# Reviewing nanobody variants against a DUF3850 domain protein

The site on this DUF3850 domain-containing protein from Alteromonadaceae asked a binder to cover nonpolar surface while accommodating charges of both signs. A helix presented cysteine, methionine and tyrosine among arginines and glutamates, and the nearby strands set tyrosine and valine beside lysine and arginine. All structures and binding effects described here were computed, and none was measured.

Target sequence: MQSGITRFTQVGDWIFEVKMVRALRVEKYGQPYDAVSTLTANGDNLYIDTQLTRQHNELSREDCMAFYEFARQLEMKQIQYDKLRNGERQSRIVEIVENQRPRAQVHLARVK

Starting nanobody: QVQLQESGGGLVQAGGSLRLSCAASERISDIIVIGWYRQAPGKEREFVATITFFGSIEYADSVKGRFTISRDNAKNTVYLQMNSLKPEDTAVYYCAATTWDDGEFIYYWGQGTQVTVSS

Predicted structure:
């Protein structure tokens, strides 16, 4: 039914935008975490920059499931991340399929 | 590779019901998101219903209250119960899945099953 995380909040003449999110992989908040990710929202694109602190620099399938779910709730249309291959950084883009359909537009700050 | 096989399509009168099934060749509990998409002649493919690994469900506005997506992990099968069908629901229905393998998101599509709703 209703889901999603509010990206924009208007208070008076100000619009507050959720621009960056810090994601922590941890069993319980307040305990040591073993991965951290910085998520940056650029329009409808969520850029994910993950630093794994304990193991390899690889995301598990479950990590990707969590990021997809979060991006969907944040109403992003796509996820972008970098993959290192043969010493070359390559950008990858993943569509959030549920958010590609036409919807009633809510653009609190859009000015043309 | 994941193979997806749809079944359950057919011809039905308006107001009727159909249940689509999508059998996956691999465990659907390892799939990030799986669901149903449809394409009517001359139109772009559109999202219908999805279910994520964590069990979150999303429906297209045009089918909310009429369609129900569910899954059976033991049978590696996802279902779409379609009730109160309308002629505008006529389309080829595709099962599709998004997976994560070797650092890549990978998309898999079934072959599609025709649903025709007569007035």
């Amino acid at each position: 039914m209703q889901s999603g995380i509010t990206r924009f909040t208007q208070v008076g003449d100000w619009i507050f935008e959720v621009k960056m999110v810090r994601a922590l992989r941890v069993e319980k908040y307040g305990q040591p975490y073993d991965a951290v990710s910085t998520l940056t929202a650029n329009g409808d694109n969520l850029y994910i920059d993950t630093q794994l602190t304990r193991q390899h620099n690889e995301l598990s399938r479950e990590d990707c499931m969590a990021f997809y779910e979060f991006a969907r709730q944040l109403e992003m249309k796509q996820i972008q991340y970098d993959k290192l291959r043969n010493g070359e950084r390559q950008s990858r883009i993943v569509e959030i399929v549920e958010n590609q359909r036409p919807r009633a537009q809510v653009h609190l700050a859009r000015v043309k | 590779q994941v193979q997806l096989q749809e079944s359950g399509g057919g011809l039905v009168q308006a107001g009727g019901s159909l249940r689509l099934s999508c059998a996956a060749s691999e465990r659907i509990s390892d799939i990030i998101v799986i669901g149903w998409y449809r394409q009517a002649p001359g139109k772009e493919r559109e999202f219908v219903a999805t279910i994520t690994f964590f069990g979150s469900i999303e429906y297209a506005d045009s089918v909310k209250g009429r369609f129900t997506i569910s899954r059976d992990n033991a049978k590696n099968t996802v279902y779409l119960q379609m009730n109160s069908l309308k002629p505008e629901d006529t389309a080829v229905y595709y099962c599709a899945a998004t997976t994560w393998d070797d650092g890549e998101f990978i998309y898999y599509w079934g072959q599609g099953t025709q649903v025709t709703v007569s007035s």

Residues are numbered sequentially along each chain, without an antibody scheme. In the starting model, the binder's CDR1 and CDR2 lay against the target helix, and its framework residues Tyr37 and Phe47 met target Val97 and Glu98. CDR3 reached from the helix to the strands carrying target Tyr81, Lys83, Arg92 and Val94. Each round ranked a variant against the reference, the best design up to then, from which it was made.

## Round 1: E104W

Introducing E104W gave looser predicted binding. In CDR3, binder Glu104 had lain against target Lys83 and Arg92 and formed salt bridges with both. The variant could not be placed reliably, so its contacts were unknown, but losing the negative charge was a likely cost. The starting design remained the reference.

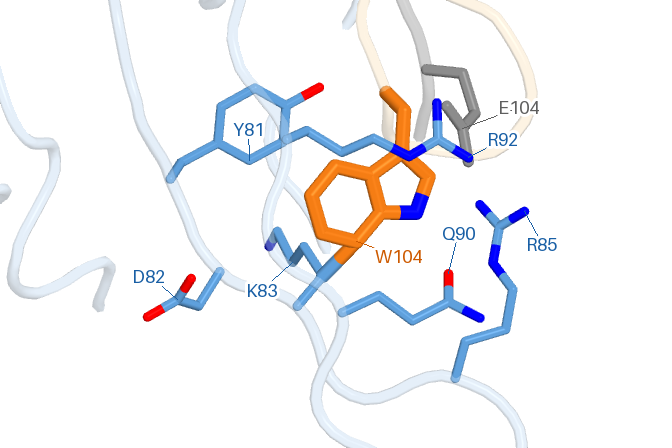
E104W near target Tyr81, Lys83 and Arg92, with the old side chain in gray, the new one in orange and target residues in blue. Throughout, dashed lines are the polar contacts of just the one model drawn; the text goes by what most predictions agree on, which may be fewer bonds.

## Round 2: E104K

Checked in silico, E104K looked like a downgrade and was dropped. It put a positive charge where glutamate had paired with target Lys83 and Arg92. Repulsion was a reasonable inference, although no dependable model of the complex emerged to show it.

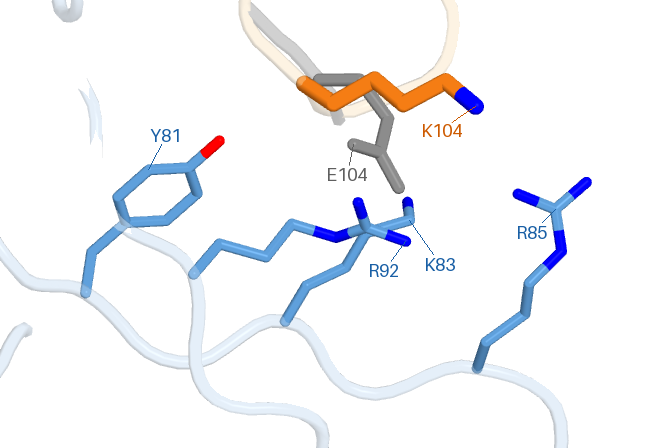
E104K with target Tyr81, Lys83, Arg85 and Arg92.

## Round 3: F53L

The F53L mutant was expected to bind less avidly than the reference and was not kept. Binder Phe53, in CDR2, had rested on Met65 of the target helix. Leucine preserved the nonpolar character in a branched shape, but its placement was uncertain, and the contacts did not explain the loss.

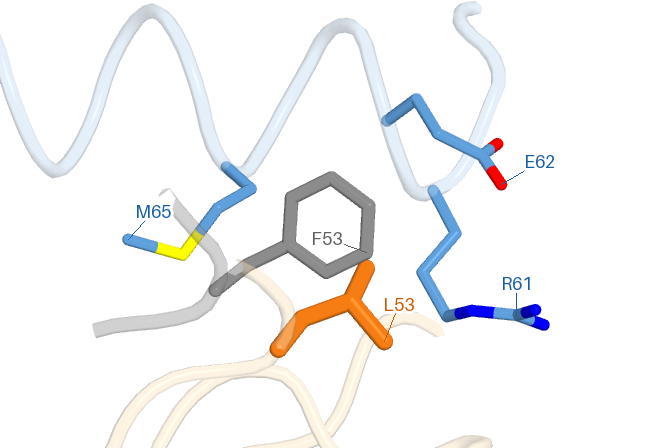
F53L with target Arg61, Glu62 and Met65.

## Round 4: Y107H

The modelled grip of the Y107H variant neither tightened nor loosened. Like tyrosine, histidine at this CDR3 position lay against target Val94 and hydrogen-bonded to the backbone of Glu95, suggesting that either polar ring could serve. Elsewhere, binder Glu58 stopped packing against target Glu98. The reference kept Tyr107.

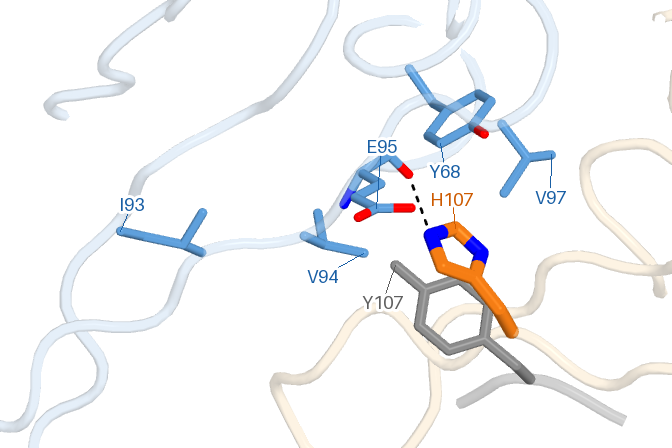
Y107H with target Val94, Glu95 and Val97.

## Round 5: I32F and F105N

The predicted effect of I32F with F105N on affinity was detrimental, and neither was kept. Binder Ile32, in CDR1, had covered target Cys64, Met65 and Tyr68. Binder Phe105, in CDR3, had covered target Cys64, Tyr81 and Val94, with a backbone hydrogen bond to Tyr81.

No trustworthy arrangement emerged for the variant. A ring at position 32 may have crowded the helix, or asparagine may have left nonpolar surface poorly covered, but the effects could not be separated.

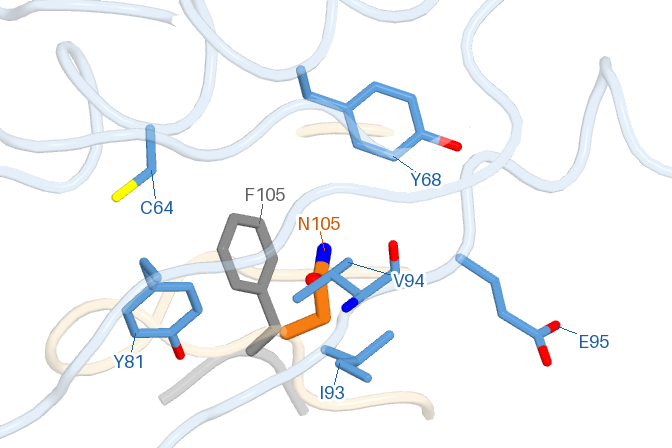
F105N, with the variant laid onto the earlier design's pose, near target Cys64, Tyr81 and Val94.

## Round 6: F54Y

The F54Y entry was computed to be strongly favorable for binding and became the reference. At this CDR2 position, tyrosine lay against target Met65, Ala66 and Glu69, just as phenylalanine had. Elsewhere, binder Glu104 gained packing against target Tyr81. The added hydroxyl made no identified hydrogen bond, so the contacts did not account for so large a gain.

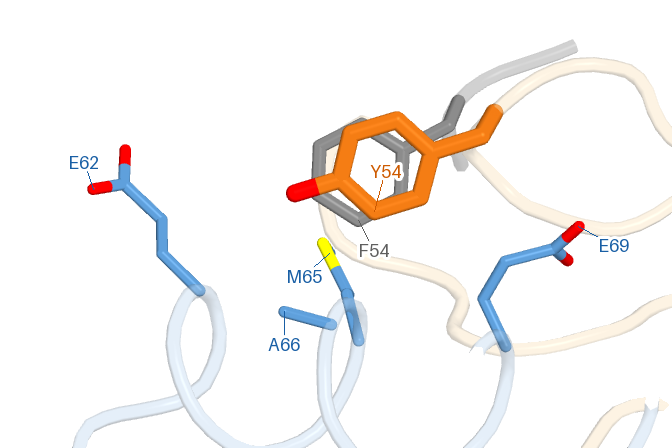
F54Y with target Glu62, Met65, Ala66 and Glu69.

## Round 7: I106M

With I106M introduced, predicted binding held steady. Neither isoleucine nor methionine at this CDR3 position kept a lasting contact with the target, which probably explained the indifference. The edit was not carried forward.

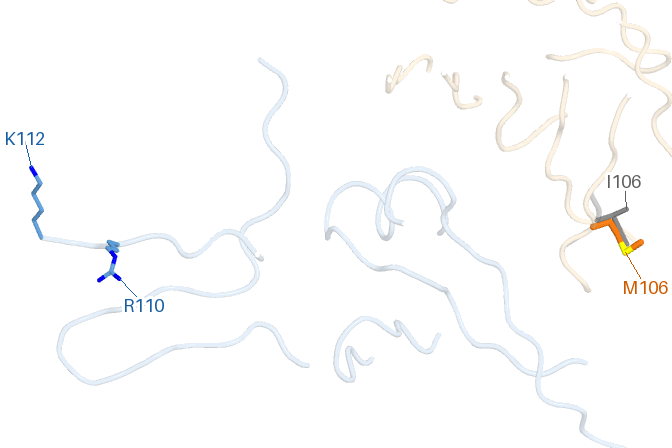
I106M with target Arg110 and Lys112.

## Round 8: D30R and W100M

In silico, D30R with W100M looked like a severe downgrade, and both were dropped. Binder Trp100, in CDR3, had nestled against target Leu59, Arg61, Cys64 and Tyr81. It had also hydrogen-bonded to the Leu59 backbone and, through its own backbone, to Arg61. Binder Asp30, in CDR1, had only grazed target Arg61 and Met65.

The variant's binding mode was unresolved. Methionine lacks tryptophan's broad ring and its NH donor, while an arginine at position 30 could have repelled target Arg61. Either or both may have been responsible.

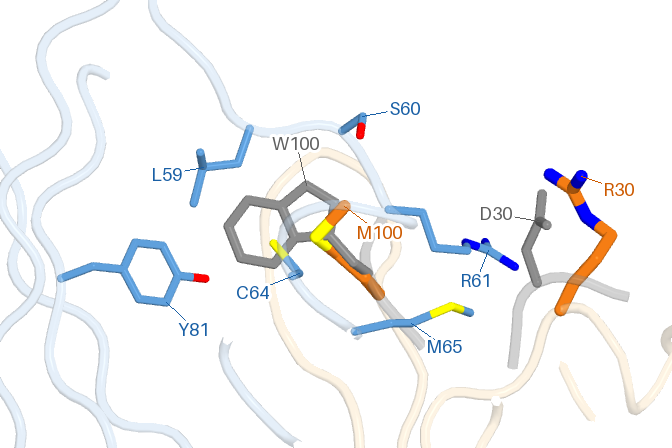
W100M and D30R with target Leu59, Arg61, Cys64, Met65 and Tyr81.

## Round 9: F53R and S56G

The mutant carrying F53R and S56G was predicted to bind far less avidly than the reference and was set aside. In CDR2, binder Phe53 had contacted target Met65, and binder Ser56 had hydrogen-bonded to target Glu69 and Arg72. Glycine removed that hydroxyl and may have made the loop more flexible, while arginine may have suited the methionine surface poorly. With paired edits and no reliable complex, neither explanation could be singled out.

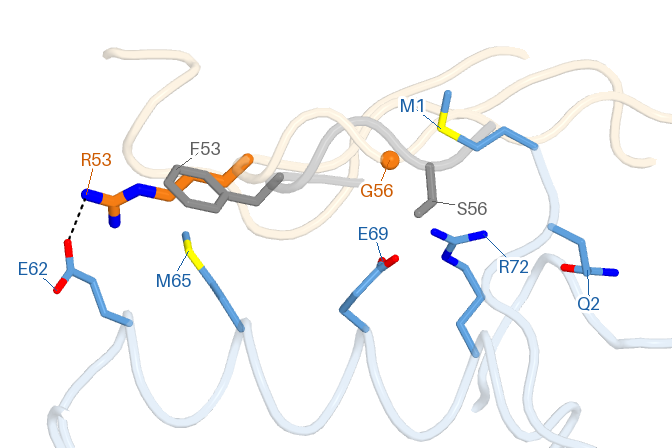
S56G and F53R with target Glu62, Met65, Glu69 and Arg72.

## Round 10: I106N

The computed grip of the I106N variant was about the same as that of the reference, which stayed in place. Asparagine, like isoleucine, found no consistent partner on the target. This CDR3 position appeared to tolerate polar and nonpolar side chains alike.

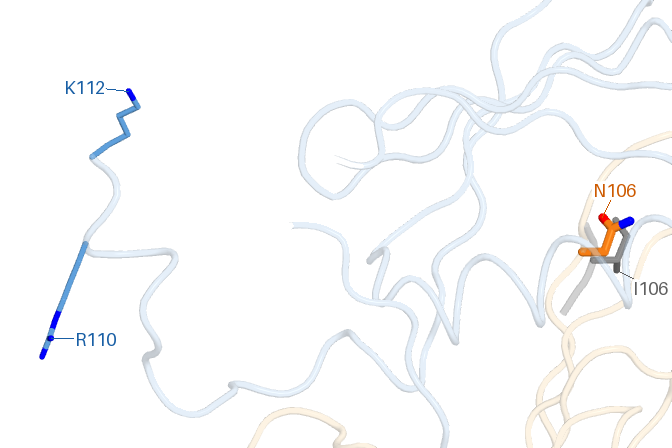
I106N with target Arg110 and Lys112.

## Round 11: Y54L and G103W

The expected effect of Y54L with G103W on affinity was detrimental. Binder Gly103, in CDR3, had only brushed target Tyr81 and Lys83. Tryptophan packed against both and against target Ile48, Gln51 and Leu59, with a hydrogen bond to Gln51 and a backbone hydrogen bond to Tyr81.

The binder also shifted, and its Leu54 met target Arg72 in place of Met65, Ala66 and Glu69. Binder Ile32 lost target Cys64 and Met65, binder Val33 traded target Tyr68 for Val97, and binder Thr52 picked up target Val97 and Glu98. The new contacts apparently did not repay those lost along the helix. Neither edit could be blamed alone, and neither was kept.

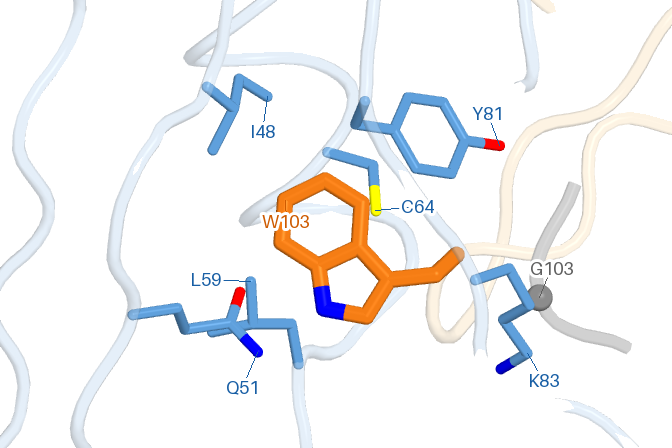
G103W with target Ile48, Gln51, Leu59, Tyr81 and Lys83.

## Round 12: G55I

The G55I entry was predicted to be unfavorable for binding and went no further. Binder Gly55, in CDR2, had made only glancing contact with target Met1, and isoleucine made no persistent contact, so the interface offered little explanation. The loop may have needed a backbone conformation that is easy for glycine and strained for a beta-branched residue.

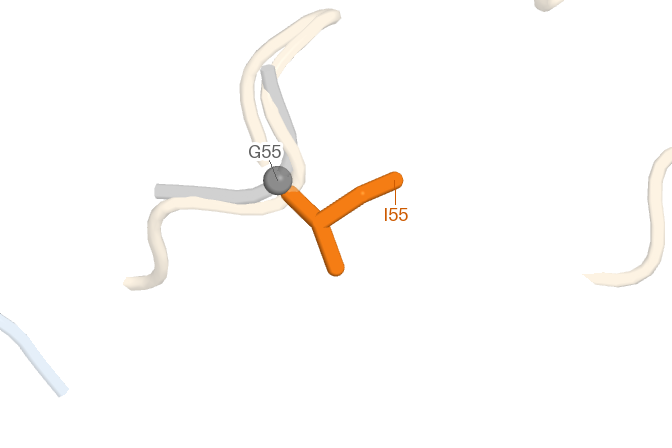
G55I, with no target residue near enough to be drawn.

## Round 13: I106N and Y108D

Introducing I106N and Y108D together left modelled binding steady. Neither CDR3 position engaged the target consistently before or after. A salt bridge between binder Asp101 and target Arg61 disappeared without an evident net penalty. The reference was unchanged.

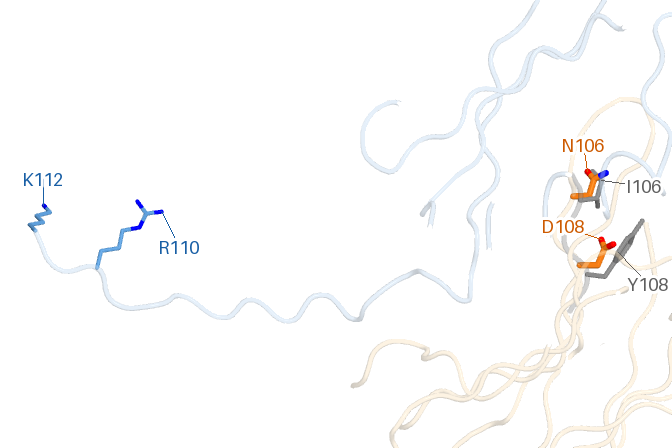
I106N and Y108D with target Arg110 and Lys112.

## Round 14: T98L

Checked computationally, T98L looked like an upgrade and joined F54Y in the reference. Binder Thr98, in CDR3, had scarcely reached target Val94, whereas leucine packed against both Val94 and Tyr68. The longer, nonpolar side chain plausibly filled space between the target's helix and strand. Binder Asp30 also gained a backbone hydrogen bond to target Arg61, while binder Tyr107 lost its packing against target Val94.

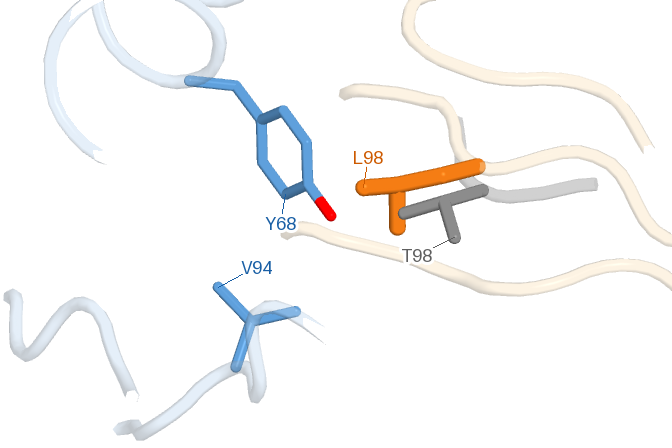
T98L with target Tyr68 and Val94.

## Round 15: F53A and E58S

The mutant with F53A and E58S was expected to bind more avidly than the reference, and both CDR2 edits were carried forward. Binder Ala53 still contacted target Met65 despite losing the ring. Binder Ser58 stayed against target Glu98 but gave up glutamate's salt bridge with target Arg72.

Removing a negative charge beside Glu98 may have been worth more than that bridge. Neither edit was tried alone, however, so the gain belonged to the pair.

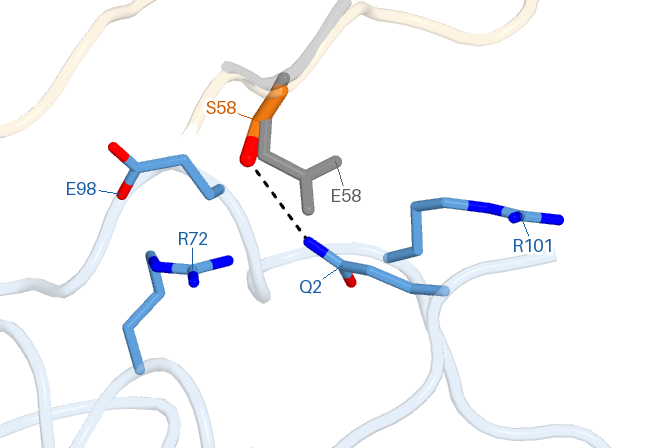
E58S with target Arg72, Glu98 and Arg101.

## Round 16: T52Y

The predicted grip of the T52Y variant loosened, and the edit was dropped. Binder Thr52, in CDR2, had hydrogen-bonded to target Glu69, whereas tyrosine lay against target Tyr68 and Arg72. Hydrogen bonds from binder Asp30 to target Arg61 and from binder Thr50 to target Glu98 also vanished, as did packing between binder Tyr37 and target Val97. Such scattered losses suggested that the bulky ring disturbed how the binder sat.

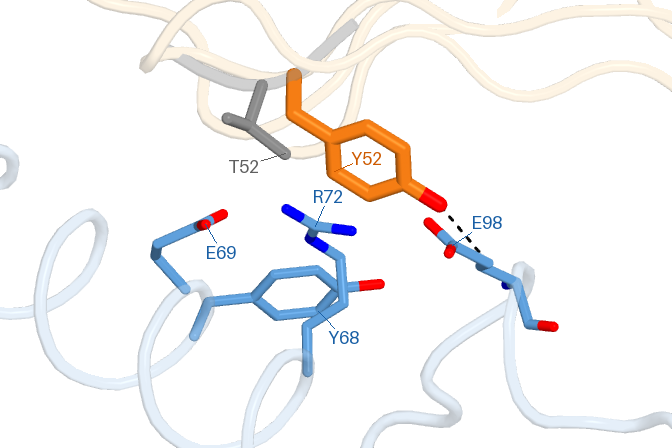
T52Y with target Tyr68, Glu69, Arg72 and Glu98.

## Round 17: S29R and E104D

No effect on affinity was expected from S29R with E104D, and neither was adopted. In CDR1, binder position 29 only skimmed target Met65 as either serine or arginine. Binder Asp104 preserved the salt bridges with target Lys83 and Arg92 and added packing and a hydrogen bond with Tyr81. Binder Phe47 also gained contact with target Val97. The shorter acid seemed an adequate substitute in this pairing.

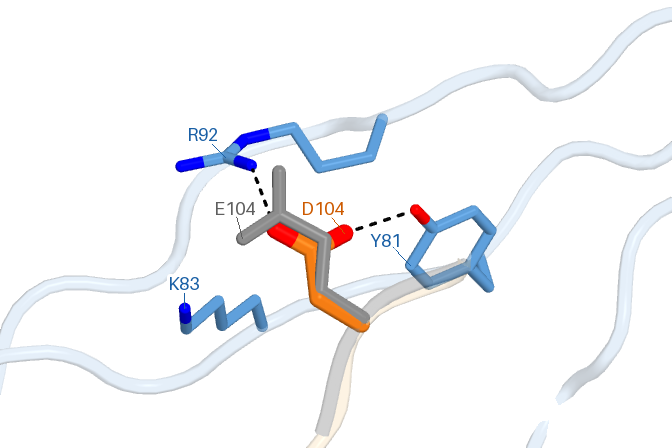
E104D with target Tyr81, Lys83 and Arg92.

## Round 18: E104W

Entered again on the current reference, E104W was computed to be unfavorable for binding and was not kept. This time the complex could be modelled, and tryptophan lay against target Lys83 and Arg92 without glutamate's salt bridges. Together with the lysine and aspartate variants, this suggested that negative charge mattered more here than packing.

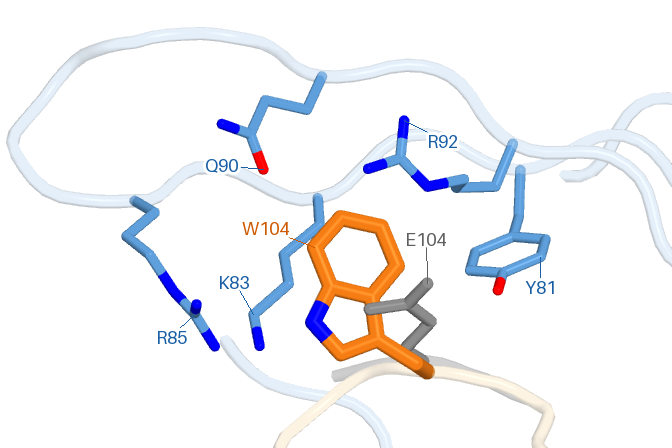
E104W with target Tyr81, Lys83, Arg85, Gln90 and Arg92.

## Round 19: Y54F

Introducing Y54F left predicted binding steady, so the reference kept Tyr54. Both rings covered target Met65, Ala66 and Glu69, and binder Phe47 gained contact with target Val97. Undoing the edit thus did not undo the large gain of round 6. The hydroxyl's value may have depended on residues that had since changed, such as binder position 53, but the contacts did not settle this.

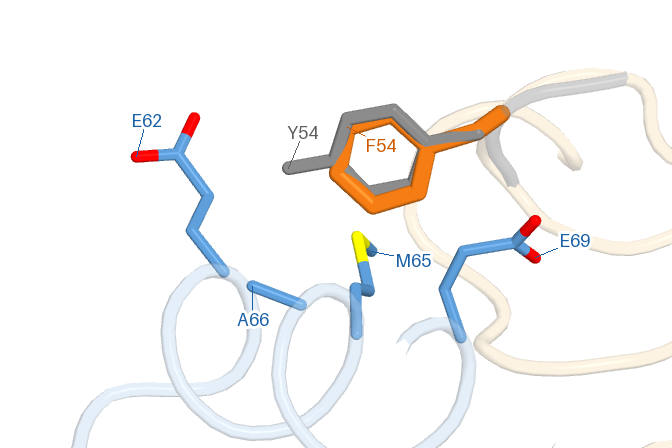
Y54F with target Glu62, Met65, Ala66 and Glu69.

## The final design: F53A, F54Y, E58S and T98L

The best design overall was the reference set in round 15. It ranked far above the start in predicted binding, and its interface was modelled with confidence.

Final nanobody: QVQLQESGGGLVQAGGSLRLSCAASERISDIIVIGWYRQAPGKEREFVATITAYGSISYADSVKGRFTISRDNAKNTVYLQMNSLKPEDTAVYYCAALTWDDGEFIYYWGQGTQVTVSS

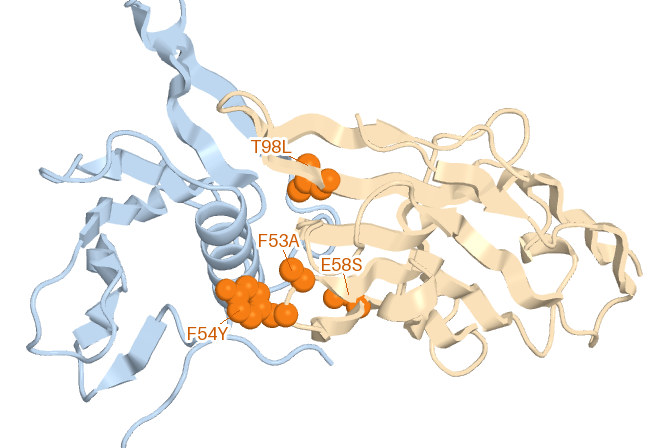
The whole final complex, with the target in pale blue, the binder in pale orange and the side chains that differ from the start as orange spheres.

## What the target wanted from a binder

The predictions favored nonpolar cover for target Cys64, Met65, Tyr68, Tyr81 and Val94, supplied by binder Ile32, Leu98, Trp100 and Phe105. Leu98 was supported by a single edit, while the case for the others rested on their contacts and on paired edits that ranked lower. Facing target Lys83 and Arg92, the predictions favored an acid at binder position 104, with glutamate or aspartate both appearing to serve.

In CDR2, the models favored an aromatic ring at position 54, with tyrosine ahead of phenylalanine in one background and level in another. Small hydroxyl side chains at binder positions 52 and 56 paired with target Glu69 and Arg72, and glycine was preferred to isoleucine at 55. Binder Ala53 and Ser58 were favored together. In CDR3, position 106 was tolerant, 107 accepted histidine, and 108 accepted aspartate alongside Asn106.

On the binder, the predictions argued against lysine or tryptophan at 104, leucine at 53, and added bulk at 52 or 55. They also disfavored variants that gained new contacts while giving up their hold on the target helix.